A phenylalanine ring projects from a helix of this PaaI family thioesterase, near a strand rich in threonine. The enzyme is the target here for a minibinder of 63 residues.

Target sequence: MDLESHYKSLANMYHAAPINEFFPPSVTISKGCSEVGLAVRQDYFHAANSLHGSVYFKLLDDSAFFAANSIEPNVFVFTVKFTTTITKPVLSGFVKAQGKIDKIEGKKIWASSVMTDDLGEVVAKGEGLFLPSPHKLSDVESYKP

Starting binder: DYEVFKITQKFENFSEANAEEDAQLLERIARQKQFVDDPDVKITVTEDPDGTITIEIEFRFPD

Modelled complex:
């Protein structure tokens, strides 16, 4: 499978995941990079009426994951550790997380992501470590162009 | 032996996390990414002296 087919297959798999009916993000994947966008909805809010911290984590980890898996066409990568730092509340509009590979050390893929609001202000950052897993991408029905 | 996966979430300057609810949803999202059938999960919520809330989720599963 060529890399363009791999990117399309990853995106299709993402959109097919049941959780992403509730979180219907946009995704763009390229070599070592990704962008995940999400329209902010009130049903993503915690009781204090701003974007729930778990939504920040989801977008930051998803974008870093796609950046890391973009260069691994055979198996899933999996998150070994991930740190999310939330610096600004989000109350409305749109957010996007831009993920990238920071470095590769043998099998270890270090990737990070920056999340911005629709004013272009940084509201959160993430960084983590990803490793190849034994789980084949070809075993997932939705992993196809 | 155990494989340990750690998810850390920190809130700076604006701590509105519902820590337990946040941790539960974080766990569901993280499980989806780890493709682990039934790991042991440990969730720790701490507040630092500066008011930063830290949520740690640790997944443990056999090698």
């Amino acid at each position: 499978m060529d890399l363009e087919s791999h990117y399309k297959s990853l995106a299709n798999m993402y959109h097919a995941a049941p959780i992403n009916e509730f979180f219907p993000p946009s995704v763009t994947i390229s070599k070592g990079c990704s962008e995940v966008g999400l329209a902010v909805r009130q049903d993503y809010f915690h009781a204090a009426n701003s974007l729930h911290g778990s939504v920040y984590f989801k977008l930051l980890d998803d974008s870093a994951f796609f950046a890391a898996n973009s260069i691994e066409p055979n198996v899933f990568v999996f998150t070994v550790k991930f740190t999310t730092t939330i610096t600004k509340p989000v109350l409305s509009g749109f957010v996007k997380a831009q993920g990238k590979i920071d470095k590769i050390e043998g099998k270890k893929i270090w990737a990070s992501s920056v999340m911005t609001d629709d004013l272009g202000e940084v509201v959160a950052k993430g960084e983590g470590l990803f490793l190849p897993s034994p789980h084949k991408l070809s075993d997932v029905e939705s992993y196809k162009p | 032996d155990y494989e340990v996966f750690k998810i850390t979430q920190k809130f700076e300057n604006f701590s509105e996390a519902n820590a337990e609810e946040d941790a539960q949803l974080l766990e569901r999202i993280a499980r989806q990414k780890q493709f682990v059938d039934d790991p042991d999960v440990k969730i720790t919520v701490t507040e630092d002296p500066d008011g930063t809330i830290t949520i740690e989720i640790e997944f443990r599963f056999p090698d």

All structures and binding changes are computed from predicted interfaces, not measured. Each candidate makes one or two swaps in the reference, the best binder so far, and is compared with it.

## Candidate 1: Lys33Leu

Lys33Leu removes a positive charge from the binder's first helix. The starting design has no reliable placement on the target, so the lysine's partners are unknown. The change is predicted to be roughly neutral for binding and is not kept. Placement remains uncertain.

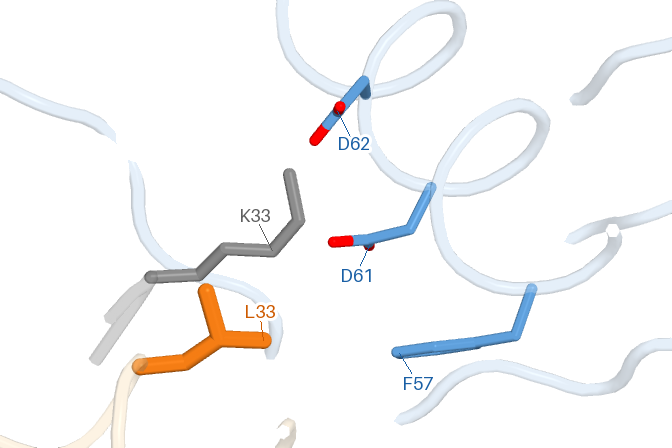
Lys33Leu near target Phe57, Asp61 and Asp62, with the old side chain gray, the new one orange and target residues blue. Each close-up shows one of several predicted models, with close polar atoms joined by dashes; some don't hold up in repeat predictions, and the text doesn't count them.

## Candidate 2: Phe5Leu

Phe5Leu replaces a ring in the binder's first strand, also without known partners, with a smaller hydrophobic group. The calculations leave binding about unchanged. The complex is still ill defined, and the swap is dropped.

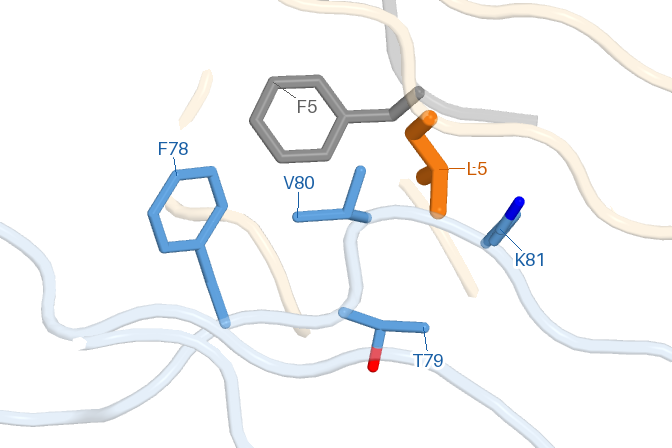
Phe5Leu beside target Phe78, Thr79, Val80 and Lys81.

## Candidate 3: Leu26Asn

Leu26Asn puts a polar amide in the binder's helix, where the leucine has no assignable contacts. The variant is predicted to engage the target less strongly than the reference. No dependable structure emerges, though asparagine's poor fit to helices may contribute.

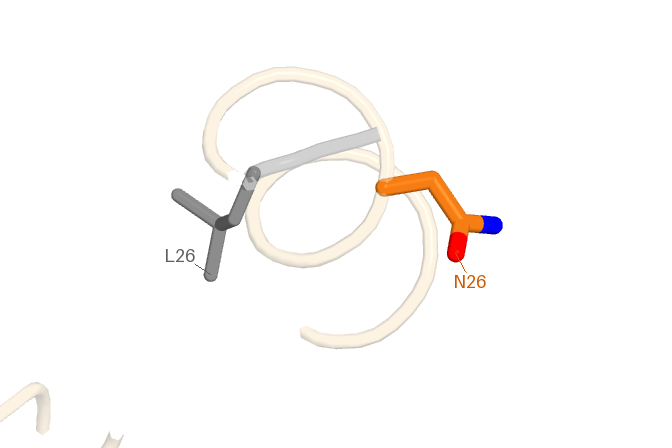
Leu26Asn, with the old binder laid onto the new pose and no target residue close enough to draw.

## Candidate 4: Glu12Val

Glu12Val replaces an acid in the binder's first strand whose contacts are likewise unknown. For predicted binding, the swap is beneficial, and this candidate becomes the reference. The binder now takes a definite position, with its Val12 backbone hydrogen-bonded to that of target Ile86. Because this bond does not involve the side chain, valine probably helps through its preference for the extended shape that strand pairing requires.

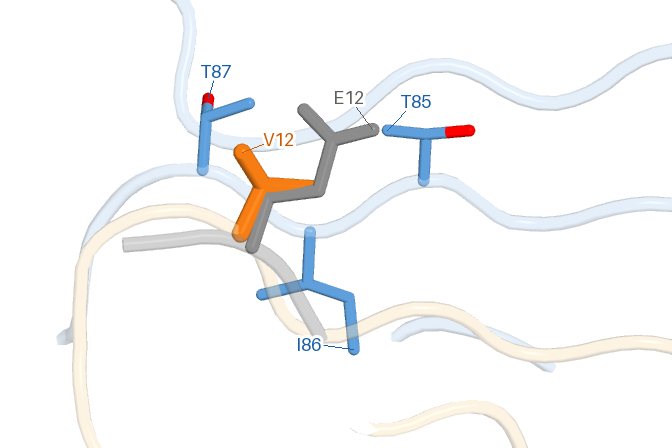
Glu12Val beside target Thr85, Ile86 and Thr87.

## Candidate 5: Phe5Leu and Lys10Ile

Both swaps lie in the binder's first strand. Phe5 rests against target Thr79 and Val80, while Lys10 pairs its backbone with target Thr84 and Ile86 and lies against Thr85. The calculations indicate that the combination strongly disfavors complex formation. The binder loses its defined position, and this result alone cannot divide the blame.

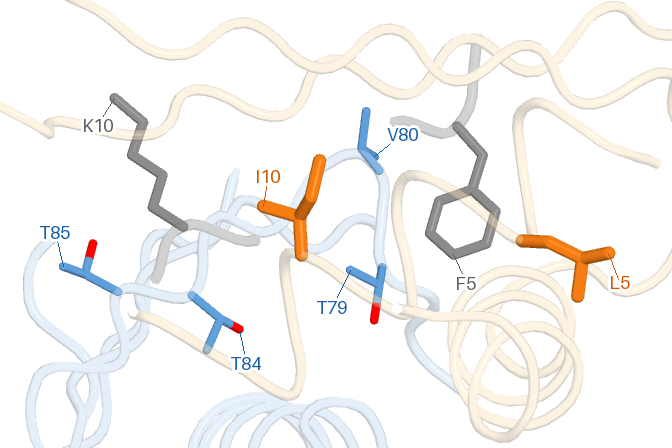
Phe5Leu and Lys10Ile, laid onto the earlier pose, near target Thr79, Val80, Thr84 and Thr85.

## Candidate 6: Lys10Ile

Lys10Ile now comes alone, replacing the lysine that runs alongside target Thr84 to Ile86. The change hurts predicted binding and is enough to make the placement uncertain. Isoleucine favors strands much as valine does, so this position seems to need more than strand preference.

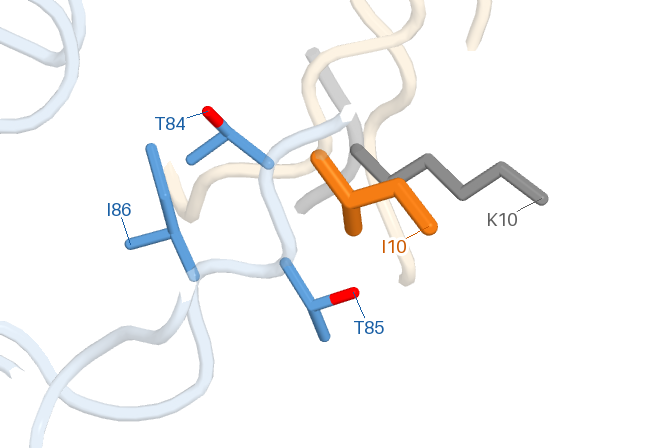
Lys10Ile beside target Thr84, Thr85 and Ile86.

## Candidate 7: Phe11Ile and Glu16Gln

Phe11Ile removes a binder strand ring that touches target Gly53 and Ile86. Glu16Gln neutralizes a loop residue hydrogen-bonded to target His46. The modelled variant engages the target less strongly than the reference and finds no clear position. Lost ring packing or an altered hydrogen bond could be responsible.

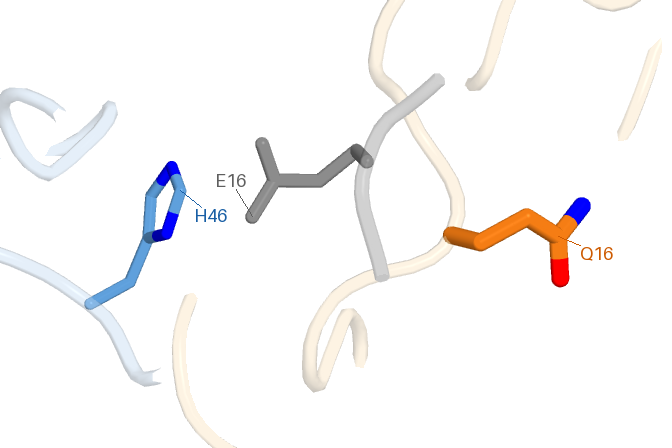
Glu16Gln near target His46.

## Candidate 8: Phe5Pro and Leu26Met

Phe5Pro alters the strand contact with target Thr79 and Val80, and Leu26Met the helix contact with target Ser54 and Phe57. For computed binding, the pair is detrimental, and the new contacts cannot be trusted. Proline tends to disrupt strands, but its effect is not separated from methionine's.

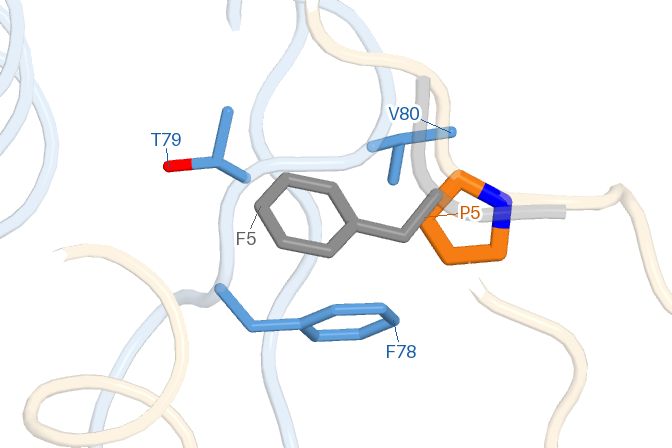
Phe5Pro beside target Phe78, Thr79 and Val80.

## Candidate 9: Gln32Phe

Gln32Phe places a ring on the binder's helix where glutamine only grazes target Ile19. In the calculations, it heavily disfavors complex formation. No reliable arrangement remains to explain why, although a rigid ring may not fit where a flexible polar chain does.

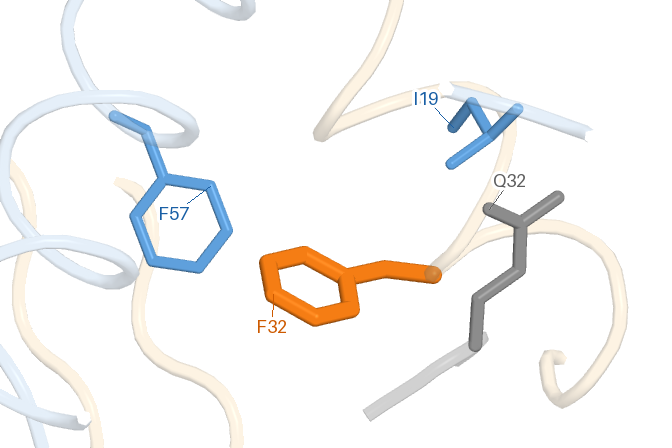
Gln32Phe, laid onto the earlier pose, near target Ile19 and Phe57.

## Candidate 10: Asp22Glu and Leu25Met

In the binder's helix, Asp22 touches and hydrogen-bonds to target His52, while Leu25 lies against target His52 and Ser54. Together, Asp22Glu and Leu25Met are computed to favor complex formation, and both join Val12 in the reference.

Those contacts persist, and Glu22 adds a hydrogen bond to the backbone of target Gly53. Glutamate's extra methylene plausibly supplies the reach, though flexible methionine may share the credit.

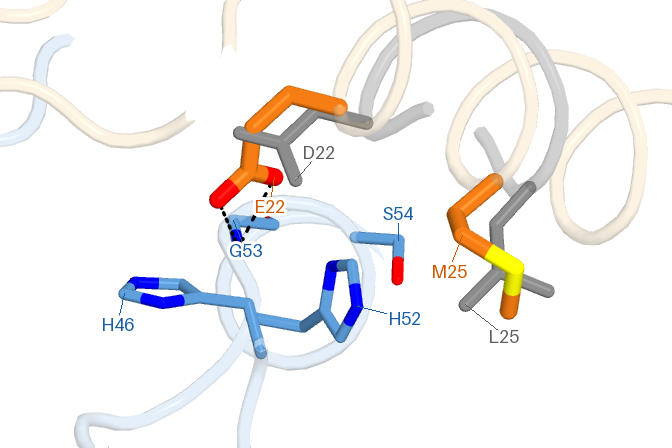
Asp22Glu and Leu25Met near target His46, His52, Gly53 and Ser54.

## Candidate 11: Lys10Ile

Lys10Ile returns in the updated reference, where lysine still pairs with target Thr84 and Ile86 and touches Thr85. The change greatly hurts predicted binding. Isoleucine keeps these contacts, but binder Ala30 parts from target Phe57. The local contacts do not explain the loss; the branched side chain may shift how the whole binder sits.

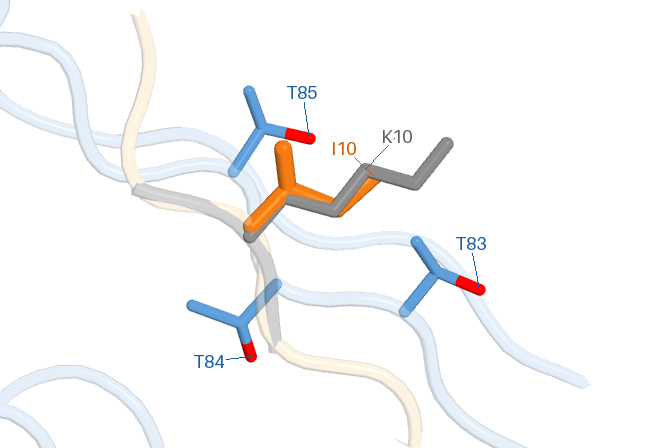
Lys10Ile beside target Thr83, Thr84 and Thr85.

## Candidate 12: Phe61Tyr

Phe61Tyr adds a hydroxyl to a ring in the binder's third strand that has no lasting contact with the target. The swap is predicted to weaken binding. Tyrosine has no consistent partner there either, so the cause may lie within the binder's own fold.

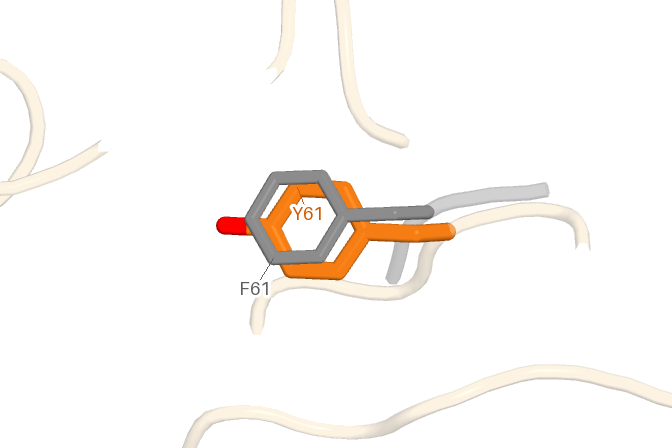
Phe61Tyr, with no target residue near enough to show.

## Candidate 13: Lys10Ile and Gln34Phe

Lys10Ile, opposite target Thr84 to Ile86, is combined with Gln34Phe, at a helix position lacking any regular target partner. The variant is expected to engage the target far less strongly than the reference.

Ile10 keeps its backbone bonds but leaves target Thr85, and Phe34 merely brushes target Thr79. Binder Ile7 and Phe14 lose target Phe82 and Thr87, respectively. Lys10Ile is damaging enough alone that little can be concluded about the new ring.

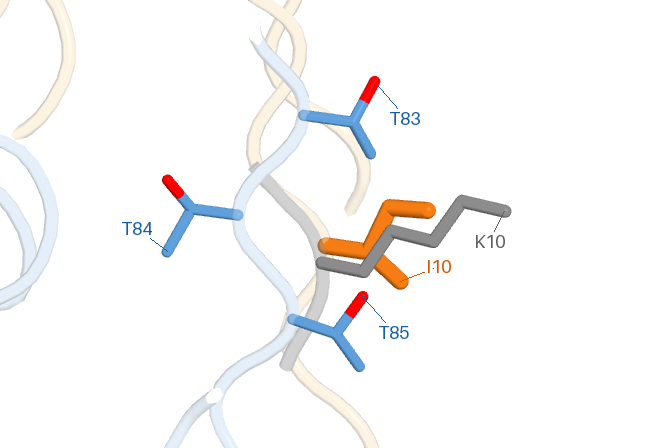
Lys10Ile in the double variant, beside target Thr83, Thr84 and Thr85.

## Candidate 14: Lys6Pro and Leu26Phe

Lys6Pro changes a strand residue whose backbone bonds to target Val80 and Phe82. Leu26Phe enlarges a helix residue resting on target Phe57. For predicted binding, the pair is severely detrimental, leaving no settled complex. Proline lacks the amide hydrogen used in strand pairing, a likely cause, though crowding by the ring may contribute.

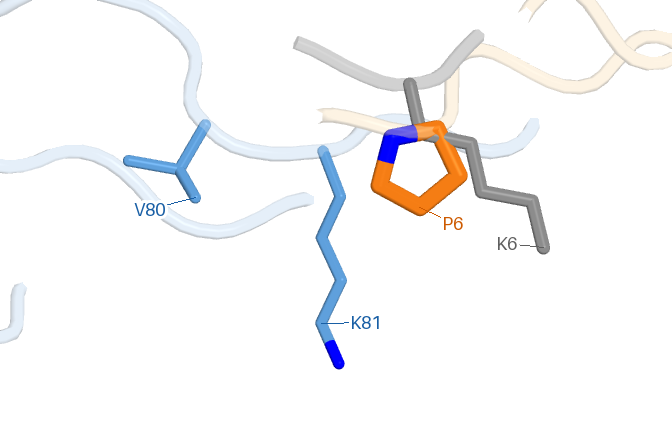
Lys6Pro beside target Val80 and Lys81.

## Candidate 15: Lys10Asp and Phe14Tyr

Lys10Asp reverses the binder's charge beside target Thr85. Phe14Tyr adds a hydroxyl to a loop ring nestled against target Ile86, Thr87, Lys88 and Pro89. The calculations indicate that these swaps sharply disfavor complex formation, and the placement becomes unreliable. Aspartate suits strands poorly and hydroxyls are costly to bury, so either could matter.

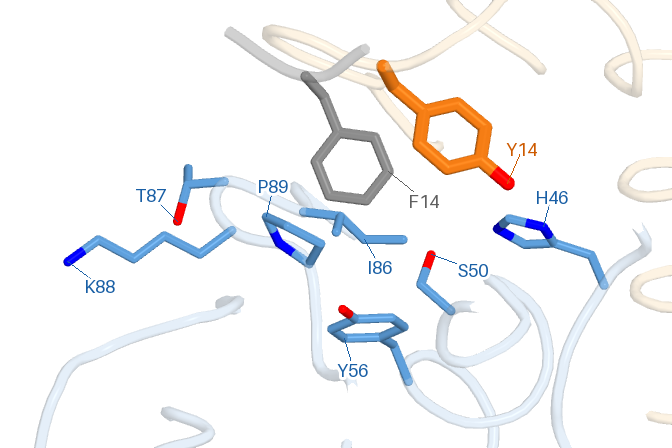
Phe14Tyr among target His46, Ser50, Tyr56 and Ile86 to Pro89.

## Candidate 16: Lys6Arg

Lys6Arg conserves the charge where the binder's backbone pairs with target Val80 and Phe82. The change is about neutral for modelled binding and is not carried forward. Arginine retains the same bonds, consistent with a position that works mainly through its backbone.

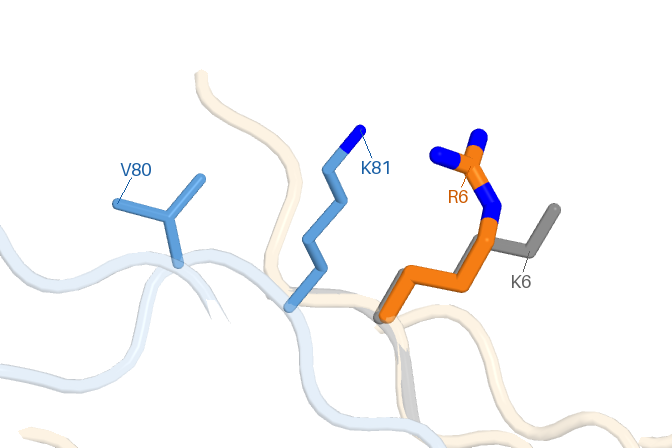
Lys6Arg beside target Val80 and Lys81.

## Candidate 17: Thr8Leu

Thr8Leu replaces a binder strand residue that shares backbone bonds with target Phe82 and Thr84 and leans on Thr83. Binding is predicted to weaken greatly, with no trustworthy placement. Threonine's compact, beta-branched side chain may both support the strand and suit the threonine opposite.

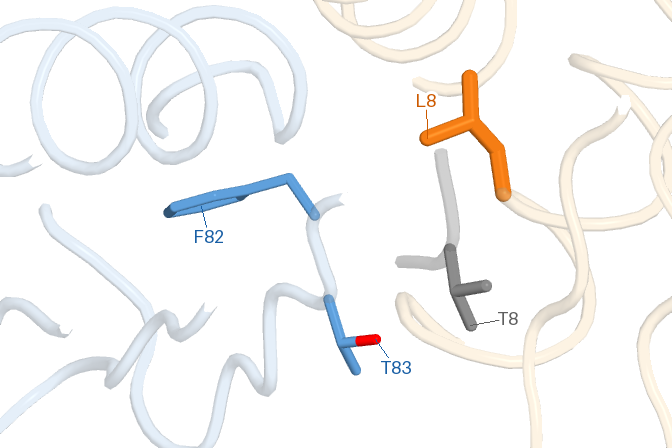
Thr8Leu, laid onto the earlier pose, beside target Phe82 and Thr83.

## Candidate 18: Glu22Asp and Ile29Tyr

Glu22Asp shortens the acid that reaches target His52 and Gly53. Ile29Tyr enlarges a helix residue set against target Ser54, Phe57 and Lys58. In the model, this variant engages the target less strongly than the reference.

Asp22 retains only its hydrogen bond to target His52. Tyr29 touches target Ile19, Phe57 and Lys58 and hydrogen-bonds to Asp62. Binder Gln9 trades packing for a hydrogen bond at target Thr84, while binder Ile7 and Ala30 lose target Phe82 and Phe57, respectively. The new bonds apparently fail to offset the losses, but neither swap is isolated.

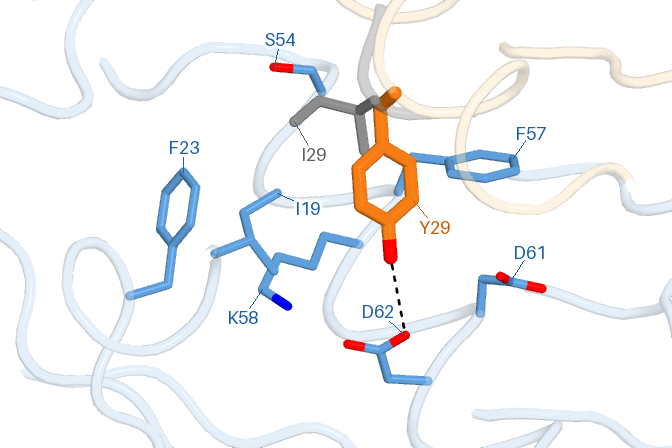
Ile29Tyr among target Ile19, Phe23, Ser54, Phe57, Lys58, Asp61 and Asp62.

## Candidate 19: Phe5Leu and Gln34Phe

Phe5Leu trims the strand residue lying on target Thr79 and Val80, and Gln34Phe replaces the helix glutamine that has no stable target contact. For predicted binding, the pair is highly beneficial, and both swaps enter the reference.

Leu5 keeps the old contacts, while Phe34 settles against target Phe57 and Thr79, bridging helix and strand. The gain comes although binder Ile7, Ala30 and Phe35 lose target Phe82, Phe57 and His135, respectively. The smaller leucine may make room for the new ring, which only skims the target in candidate 13, where Phe5 remains. That cooperation is an inference, since neither swap is tested alone in this background.

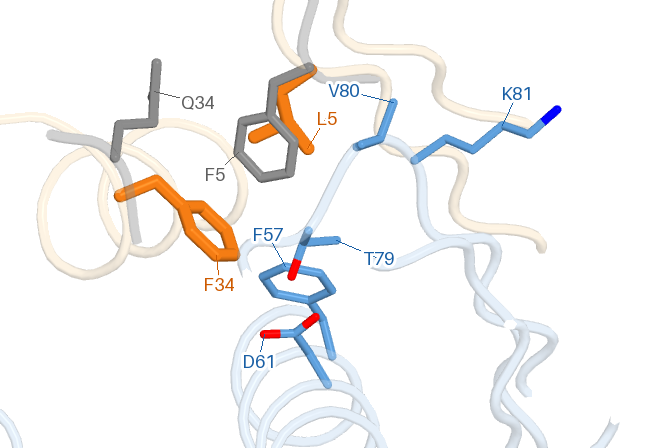
Phe5Leu and Gln34Phe near target Phe57, Asp61, Thr79, Val80 and Lys81.

## What the target asks of a binder

The best design is candidate 19, which carries Phe5Leu, Glu12Val, Asp22Glu, Leu25Met and Gln34Phe and is predicted to bind far better than the start.

Final binder: DYEVLKITQKFVNFSEANAEEEAQMLERIARQKFFVDDPDVKITVTEDPDGTITIEIEFRFPD

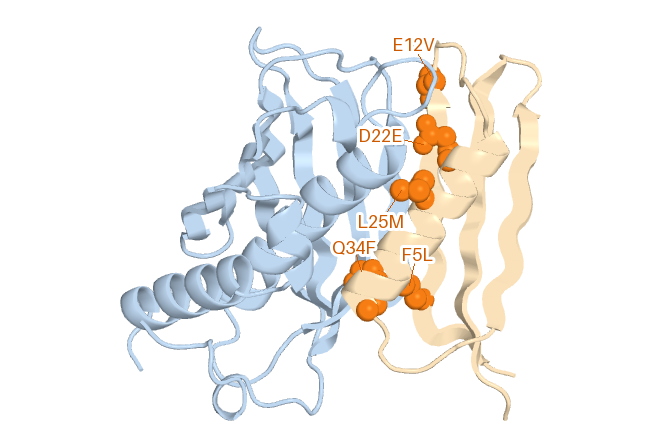
The final complex, with the target pale blue, the binder pale orange and side chains that differ from the start as orange spheres.

The predictions favor a binder that pairs a strand with target Val80 to Ile86, through the backbones of binder positions 6, 8, 10 and 12. Side chains still matter there: lysine or arginine serves at 6, while threonine at 8, lysine at 10 and valine at 12 fare best among those tried. Binder Phe11 and Phe14 add aromatic packing around target Ile86.

They also favor hydrophobic cover for target Phe57, supplied by binder Ile7, Leu26, Ile29 and Phe34, with Leu5 accompanying that new ring. At the margins, binder Glu22 reaches the backbone of target Gly53, binder Met25 rests on target His52, and binder Lys33 forms salt bridges with target Asp61 and Asp62.

The single swaps to avoid, by these predictions, are Thr8Leu, Lys10Ile, Leu26Asn, Gln32Phe and Phe61Tyr. Proline in the pairing strand and rings at binder positions 26 and 29 are also suspect, though tested only alongside other swaps. Added bulk appears to pay only where it has room and leaves the strand pairing intact.